The starting design was a 125-residue nanobody (VHH), modelled against a site-specific integrase from Vibrio, or possibly one domain of it.

Target sequence: MTLLRQQLIDEMAVRRFSPKTHASYLRWVKELSTTYDLSPDLLTDQQISVYLRTLTTERSLSSSTCAQALNAILFFYRAVLNREF

Starting design: QVQLQESGGGLVQAGGSLRLSCAASGRTESIARMGWFRQAPGKEREFVATINPVGTKTYYTDSVKGRFTISRDNAKNTVYLQMNSLKPDDTAVYYCAALILPRKDIRNPEYYDYWGQGTQVTVSS

Here is the predicted structure of the unmutated complex.
Amino acid sequence: MTLLRQQLIDEMAVRRFSPKTHASYLRWVKELSTTYDLSPDLLTDQQISVYLRTLTTERSLSSSTCAQALNAILFFYRAVLNREF
Amino acid sequence: QVQLQESGGGLVQAGGSLRLSCAASGRTESIARMGWFRQAPGKEREFVATINPVGTKTYYTDSVKGRFTISRDNAKNTVYLQMNSLKPDDTAVYYCAALILPRKDIRNPEYYDYWGQGTQVTVSS
Repeated sequence: MTLLRQQLIDEMAVRRFSPKTHASYLRWVKELSTTYDLSPDLLTDQQISVYLRTLTTERSLSSSTCAQALNAILFFYRAVLNREF
Repeated sequence: QVQLQESGGGLVQAGGSLRLSCAASGRTESIARMGWFRQAPGKEREFVATINPVGTKTYYTDSVKGRFTISRDNAKNTVYLQMNSLKPDDTAVYYCAALILPRKDIRNPEYYDYWGQGTQVTVSS
């Protein structure tokens, strides 16, 4: 997690993301990882999809909050892991 | 649907050892976590141990730390509980459980969706 976290920070810094976006993206990737108790690079596409679905179906989060989670997670996998899901 | 089958229970003298196994079958790809719980007569089911999906992080209730070891074989979808230095207080029915929805609260039995039938462990003094 520590190496992947630093890589996420670096990718956001290169793109000049705001401090709020930095905090939000770090929080969402950490939430994904801690919820599965697994480094996010080891999650399958199905596990990521299940997590995203639970934000609506089990946690009843607002559409704007779920969009924030999706954007953070998409960015992490694309920019840090060079992976689509 | 997920099925869990425990094995390895039995009668053992205090200080002895047993190894429990739990084999998962069915839609095992939907399992977010597996763990062990136990229930002594007249008591509520209590958390014993759990392991993260790849086997690198383990969690135990305090009374078994240093004596019990949880492990897993991902190719077989099986988790194990090695129980050493057994005490009469460890006497219980041991249950394997599977958590389908990923959650941070990994010790609460109410969040586990599938359960085995249980295997009896009896430790005589």

Residues are numbered sequentially along each chain, with no antibody numbering scheme. The binder's R33 (CDR1) and K57 (CDR2) formed salt bridges with the target's loop residue D37, while its Y59 hydrogen-bonded to D37 and its N52 to that residue's backbone. Nearby, the binder's A32 lay against target Y36, and its P53 and V54 against target L38. In CDR3, L101 rested on the target's E58, P102 on T35 and Y36, and K104 on T34. K104 also paired with target E31, and R103 made a backbone-to-backbone hydrogen bond with target T35.

Nothing was measured in a lab: the structures and the effect of every change came from computer predictions. Each candidate was built from the best design so far, the incumbent, and compared with it.

D105S/D113N left the modelled interface about the same. Neither CDR3 aspartate had a steady contact with the target, and neither replacement gained one. Removing these negative charges seemed to matter little, and the starting design remained the incumbent.

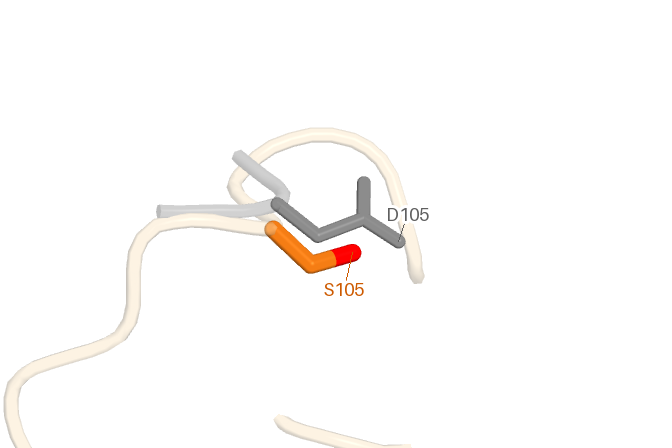
D105S, with no target residue close enough to draw; close-ups show the old side chain in gray, the new one in orange and target residues in blue. These views use one predicted model apiece and draw its polar contacts as dashes; a bond that most other predictions lack is treated as absent in the text.

R103T made no appreciable difference to predicted binding. The arginine's backbone hydrogen bond with target T35 gave way to a marginal touch from the threonine. That bond, and the long charged side chain, appeared dispensable in this design, but the change offered no gain and was not kept.

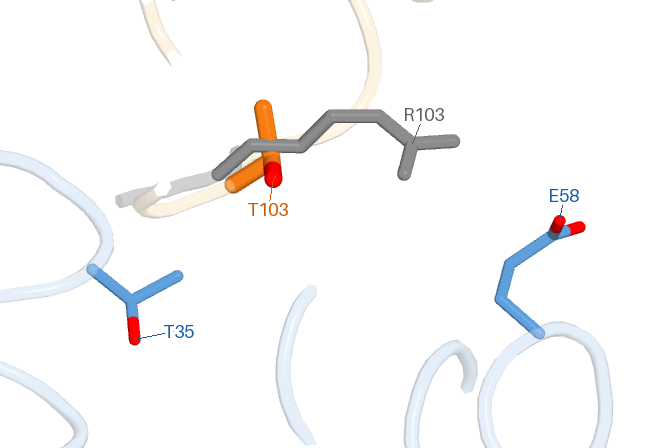
R103T beside target T35 and E58.

With P102T/R103K, the modelled interface deteriorated sharply. The binder could no longer be placed with confidence, so there were no new contacts to read. Since position 103 had just tolerated threonine, suspicion fell on the loss of the proline that had nestled against target T35 and Y36, although the pair did not isolate it.

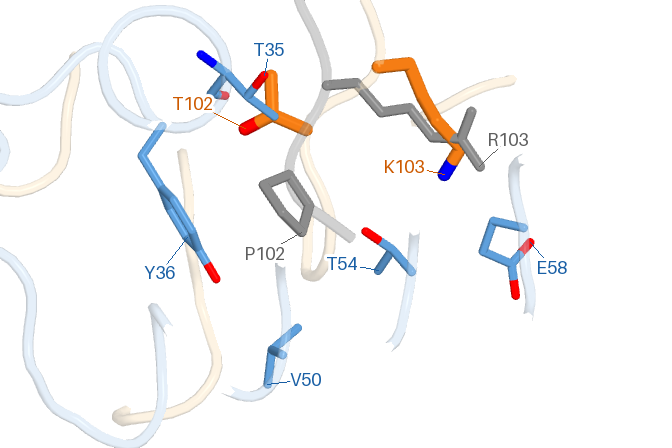
P102T/R103K overlaid on the earlier design's pose, with target T35, Y36, V50, T54 and E58.

K104P was predicted to diminish binding greatly, and it too gave no reliable pose. The lysine had reached target E31 with its charge and lain along T34. Proline can form no salt bridge, but it also restricts the backbone and removes an amide hydrogen, so a distorted CDR3 was at least as plausible a cause as the missing charge.

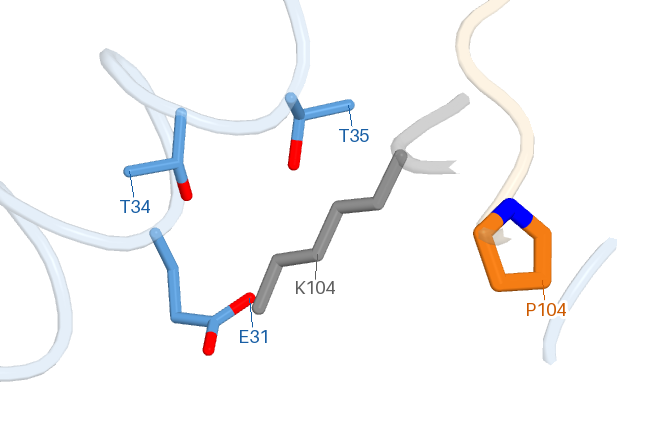
K104P overlaid on the earlier design's pose, near target E31, T34 and T35.

E29Q/S30A, in CDR1, improved the modelled interface. E29 had only grazed target Q46, whereas Q29 settled against it and made a backbone hydrogen bond to target T44. S30 had lacked a steady contact, and A30 now brushed the target's Q46, Q47 and V50. Elsewhere, the binder's I31 gained a backbone hydrogen bond to Q47, P102 reached target Y51 and K57 lay closer along D37, while R33 lost its packing on D37 but kept the salt bridge. A neutral, less polar CDR1 may have sat more easily against this uncharged stretch of helix, though neither change could take the credit alone. This candidate became the incumbent, and both changes were carried forward.

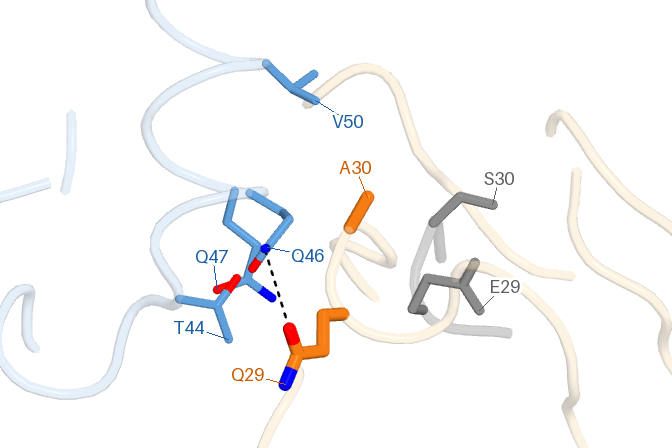
E29Q/S30A facing target T44, Q46, Q47 and V50.

A large drop in predicted binding followed A32S/K57L, with no dependable placement of the binder. A32 had offered a methyl group to the ring of target Y36, and K57 a positive charge to D37. Serine made the first site polar, and leucine put a hydrocarbon beside a carboxylate at the second. Either could have been responsible.

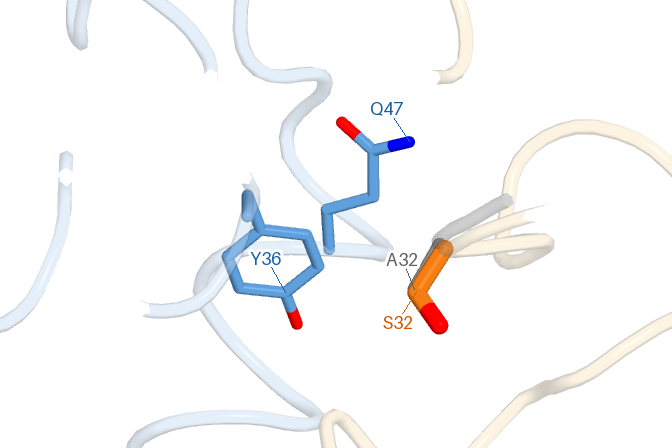
A32S with target Y36 and Q47.

R33L/P102E caused the modelled interface to deteriorate severely. R33 had been salt-bridged to target D37, and in the incumbent P102 sat among the target's T35, Y36, Y51 and T54. The candidate removed a charge pair and introduced an acid into a partly aromatic site at the same time. No trustworthy pose emerged, and the two effects could not be separated here.

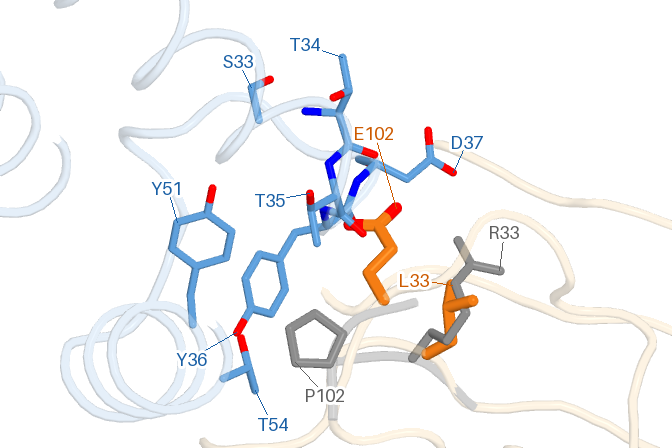
R33L/P102E overlaid on the earlier design's pose, with target residues including T35, Y36, D37, Y51 and T54.

Predicted binding held roughly steady with L101Y. The leucine had leaned on target E58, while the tyrosine lay against V50 instead, and the neighbouring P102 lost its contact with target T54. The position evidently had room for a ring, but the result looked like an even trade of contacts, and the incumbent stayed.

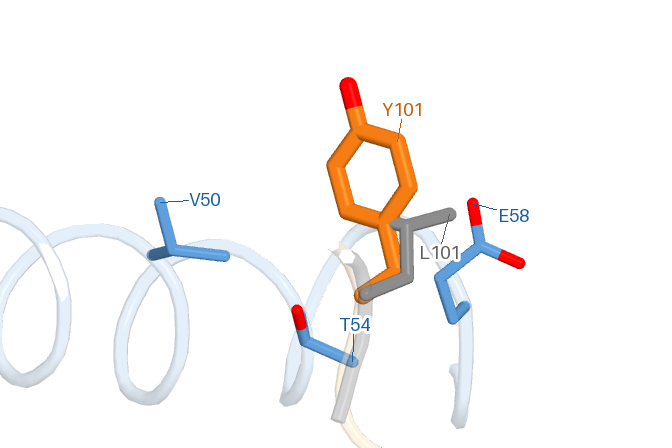
L101Y near target V50, T54 and E58.

R33Y was predicted to diminish binding. The tyrosine still reached target D37, but with a neutral hydrogen bond in place of the salt bridge. The binder's N52 and Y59 also stopped packing against D37, and K104 lost its pairing with target E31. The aspartate seemed better served by a flexible, positively charged partner than by a rigid ring that may have unsettled its neighbours.

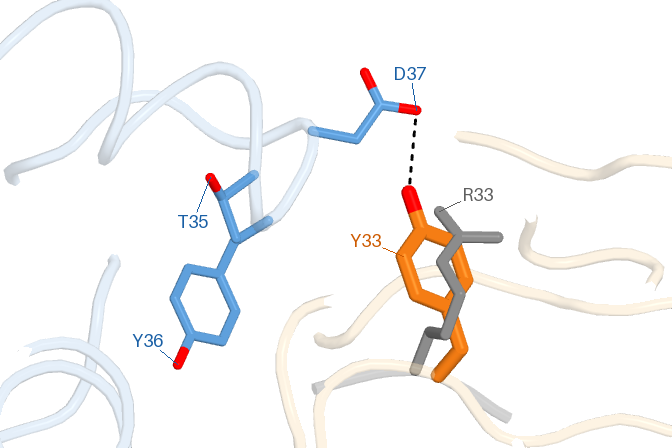
R33Y beside target T35, Y36 and D37.

P102E on its own made the modelled interface deteriorate drastically, again leaving the binder's position uncertain. This change was therefore sufficient for a loss like that of R33L/P102E, and the effect of R33L remained unknown. A carboxylate would be costly to shield from water among target T35, Y36, Y51 and T54, and the change also gave up proline's constraint on the loop.

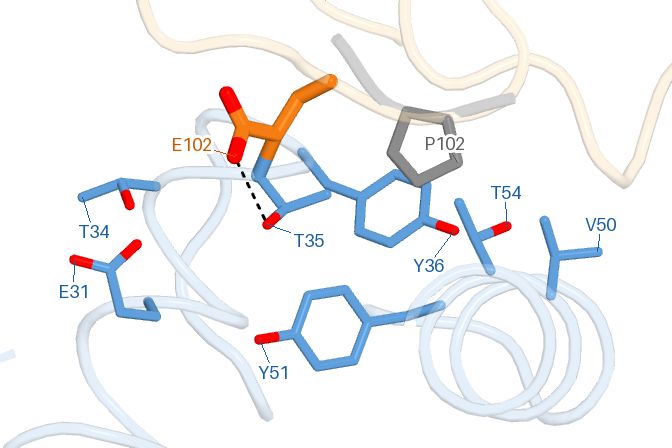
P102E with target residues including T35, Y36, Y51 and T54.

For A30S/Y59N, the prediction was diminished binding. The restored serine skimmed target Q46, Q47 and V50 just as the alanine had. N59, however, had no steady contact, where the tyrosine had both hydrogen-bonded to target D37 and rested against it. The contacts pointed to asparagine being too short to do that job, though a cost from A30S could not be excluded.

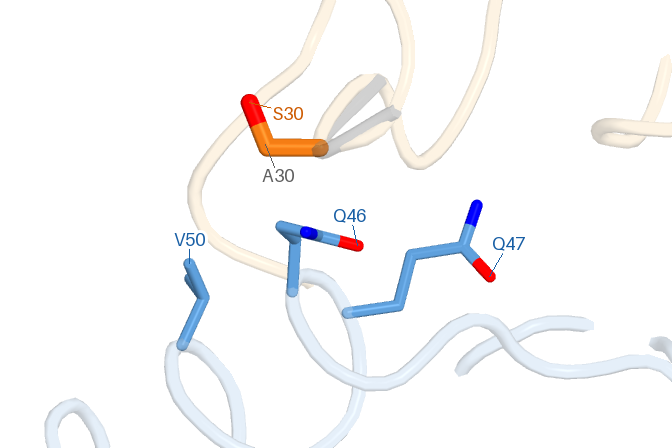
A30S next to target Q46, Q47 and V50.

P102I was predicted to diminish binding steeply and yielded no credible pose. Isoleucine is nonpolar, so the acid's charge could not be the whole explanation at this position. The site formed by target T35, Y36, Y51 and T54 seemed to need proline's compact ring, the backbone shape it imposes, or both.

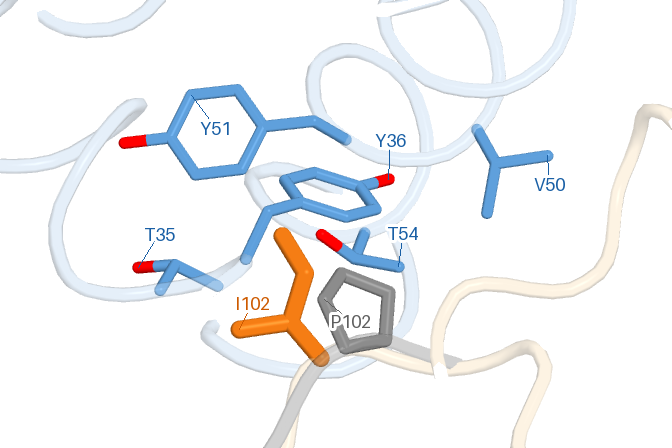
P102I overlaid on the earlier design's pose, among target T35, Y36, V50, Y51 and T54.

The modelled interface also deteriorated heavily under L101I/P102V. The incumbent's contacts from L101 to target E58 and from P102 to the surrounding helices could not be followed, because the binder had no settled placement. Valine is close to proline in size but leaves the backbone freer. That fitted a role for loop shape, although the accompanying branched residue at 101 may have contributed.

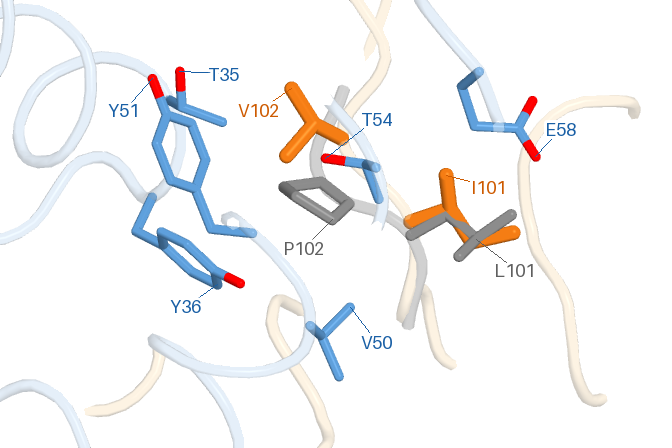
L101I/P102V overlaid on the earlier design's pose, with target T35, Y36, V50, Y51, T54 and E58.

K57R/I100L had essentially no effect on predicted binding. Arginine kept the lysine's salt bridge and packing with target D37, and leucine touched target V50 as lightly as isoleucine had. The binder's A30 drew closer to target Q46, to no evident benefit. Both changes preserved the chemistry of their positions, which probably explained the tolerance, and neither was carried forward.

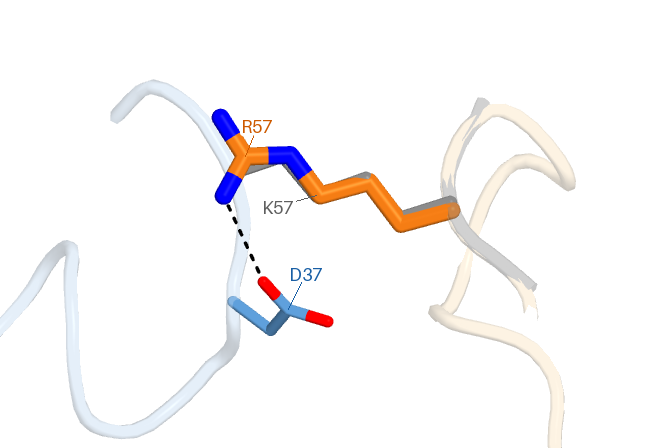
K57R beside target D37.

R33K/Y59L brought a large deterioration of the modelled interface. K33 retained the salt bridge with target D37 and packed against it, but L59, with no hydroxyl to offer, made no steady contact. The binder's K57 lost its own salt bridge to D37, N52 lost its packing there, and K104 parted from target E31. A positive charge at 33 was thus not enough to preserve the arrangement around the aspartate. Both candidates that replaced Y59 had lost ground, but each carried a second change.

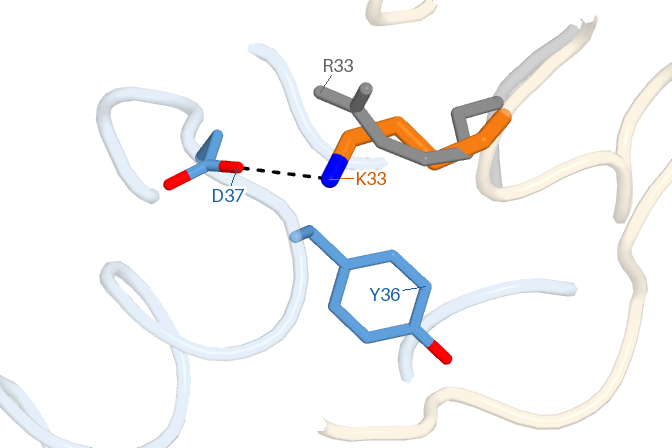
R33K near target Y36 and D37.

With Q29S, the modelled interface deteriorated. Serine kept the backbone hydrogen bond to target T44 and exchanged the glutamine's packing against Q46 for a hydrogen bond to it. An exposed hydrogen bond competes with water and often yields little, so the surface covered by the longer side chain may have been worth more.

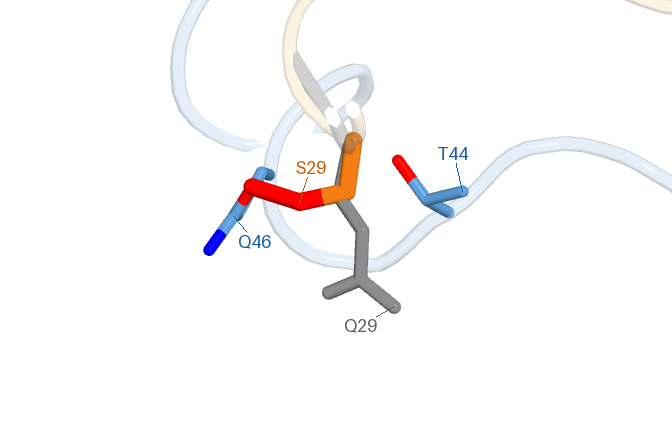
Q29S with target T44 and Q46.

Q29S/K104Q was likewise predicted to diminish binding. S29 made the same bonds to target T44 and Q46 as before, while Q104 gave up the salt bridge with target E31 and only glanced off T35. Q29S alone had produced a broadly similar loss, so there was no clear further penalty for removing the lysine. This suggested that K104P had suffered more from its backbone restriction than from its lack of charge.

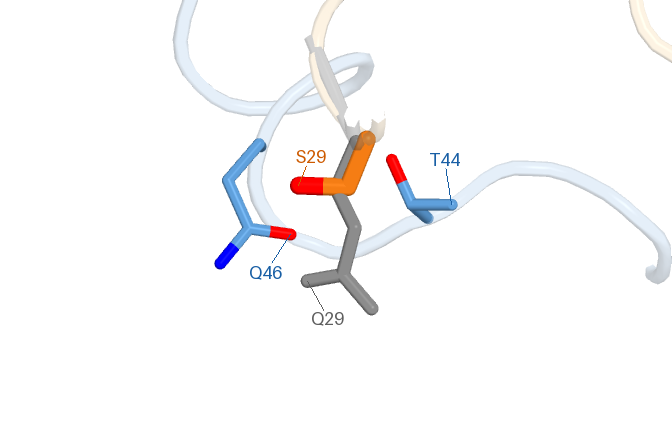
Q29S and the neighbouring target residues T44 and Q46.

Predicted binding was greatly diminished by P102M, for which no convincing pose was found. A flexible, unbranched, nonpolar side chain might have moulded itself to target T35, Y36, Y51 and T54, yet it fared as badly as isoleucine and glutamate. The common factor appeared to be the loss of proline itself.

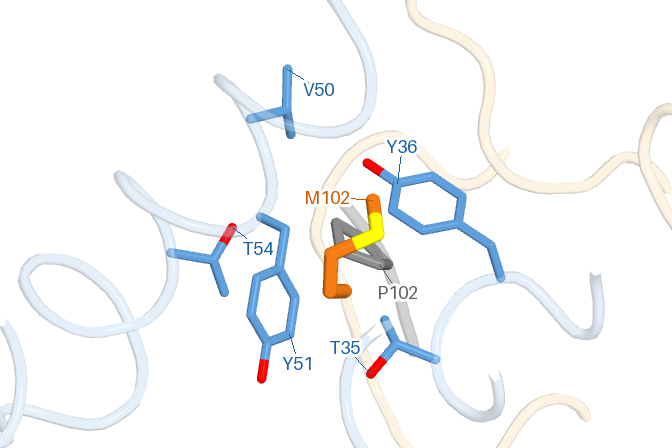
P102M overlaid on the earlier design's pose, among target T35, Y36, V50, Y51 and T54.

P53S, in CDR2, was predicted to boost binding. The proline had rested on target L38, whereas the serine hydrogen-bonded to target Q47, which already engaged the backbone of the binder's I31. A small hydroxyl side chain suited that amide, and a freer backbone may have helped it get there. The gain came even though N52 lost its packing on target D37 and K104 its salt bridge with target E31. This candidate became the incumbent.

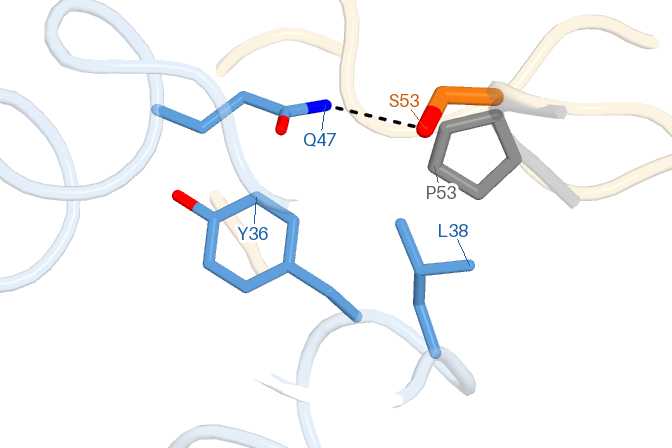
P53S near target Y36, L38 and Q47.

The best design overall carried E29Q/S30A/P53S. Its modelled interface was greatly improved over the start, though predicted with only moderate confidence. In its final pose, I100 packed against target V50, R103 formed a salt bridge with target E58, and K57 lay against D37 without a steady salt bridge.

Final design: QVQLQESGGGLVQAGGSLRLSCAASGRTQAIARMGWFRQAPGKEREFVATINSVGTKTYYTDSVKGRFTISRDNAKNTVYLQMNSLKPDDTAVYYCAALILPRKDIRNPEYYDYWGQGTQVTVSS

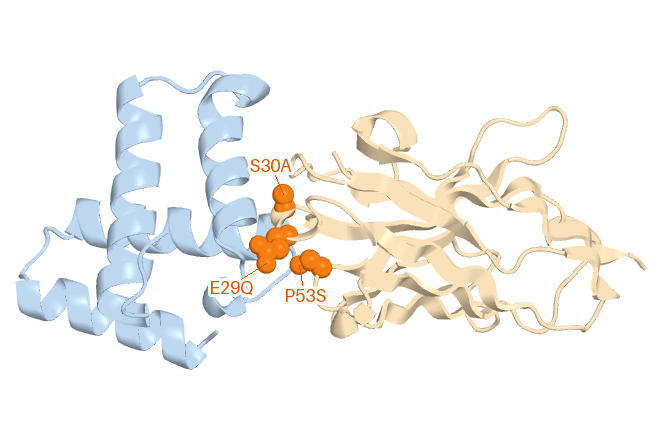
The whole final complex, with the target in pale blue, the binder in pale orange and the side chains that differ from the start as orange spheres.

The predictions favored, above all, proline at binder position 102, seated among the target's T35, Y36, Y51 and T54. Every candidate that replaced it lost a reliable pose, whether the substitute was polar, acidic or hydrophobic. Around target D37, they favored a cluster of charged and hydrogen-bonding partners: arginine at 33, tyrosine at 59 and lysine or arginine at 57, with the untested N52 holding the target's backbone. The evidence for 57 and 59 came only from paired changes.

Along the target's T44, Q46 and Q47, the predictions preferred neutral binder residues: glutamine at 29 for its packing, accompanied by alanine at 30, and serine at 53 for its hydrogen bond. The binder's A32 and V54 supplied nonpolar contacts to target Y36 and L38, though neither was tested alone. Positions 100, 101, 103, 105 and 113 tolerated some substitution without gain, and the salt bridge to target E31 was not essential. The changes to avoid, on these predictions, were replacing P102, putting proline at 104, shortening Q29 to serine, and stripping charge or hydrogen-bond donors from around the target's D37.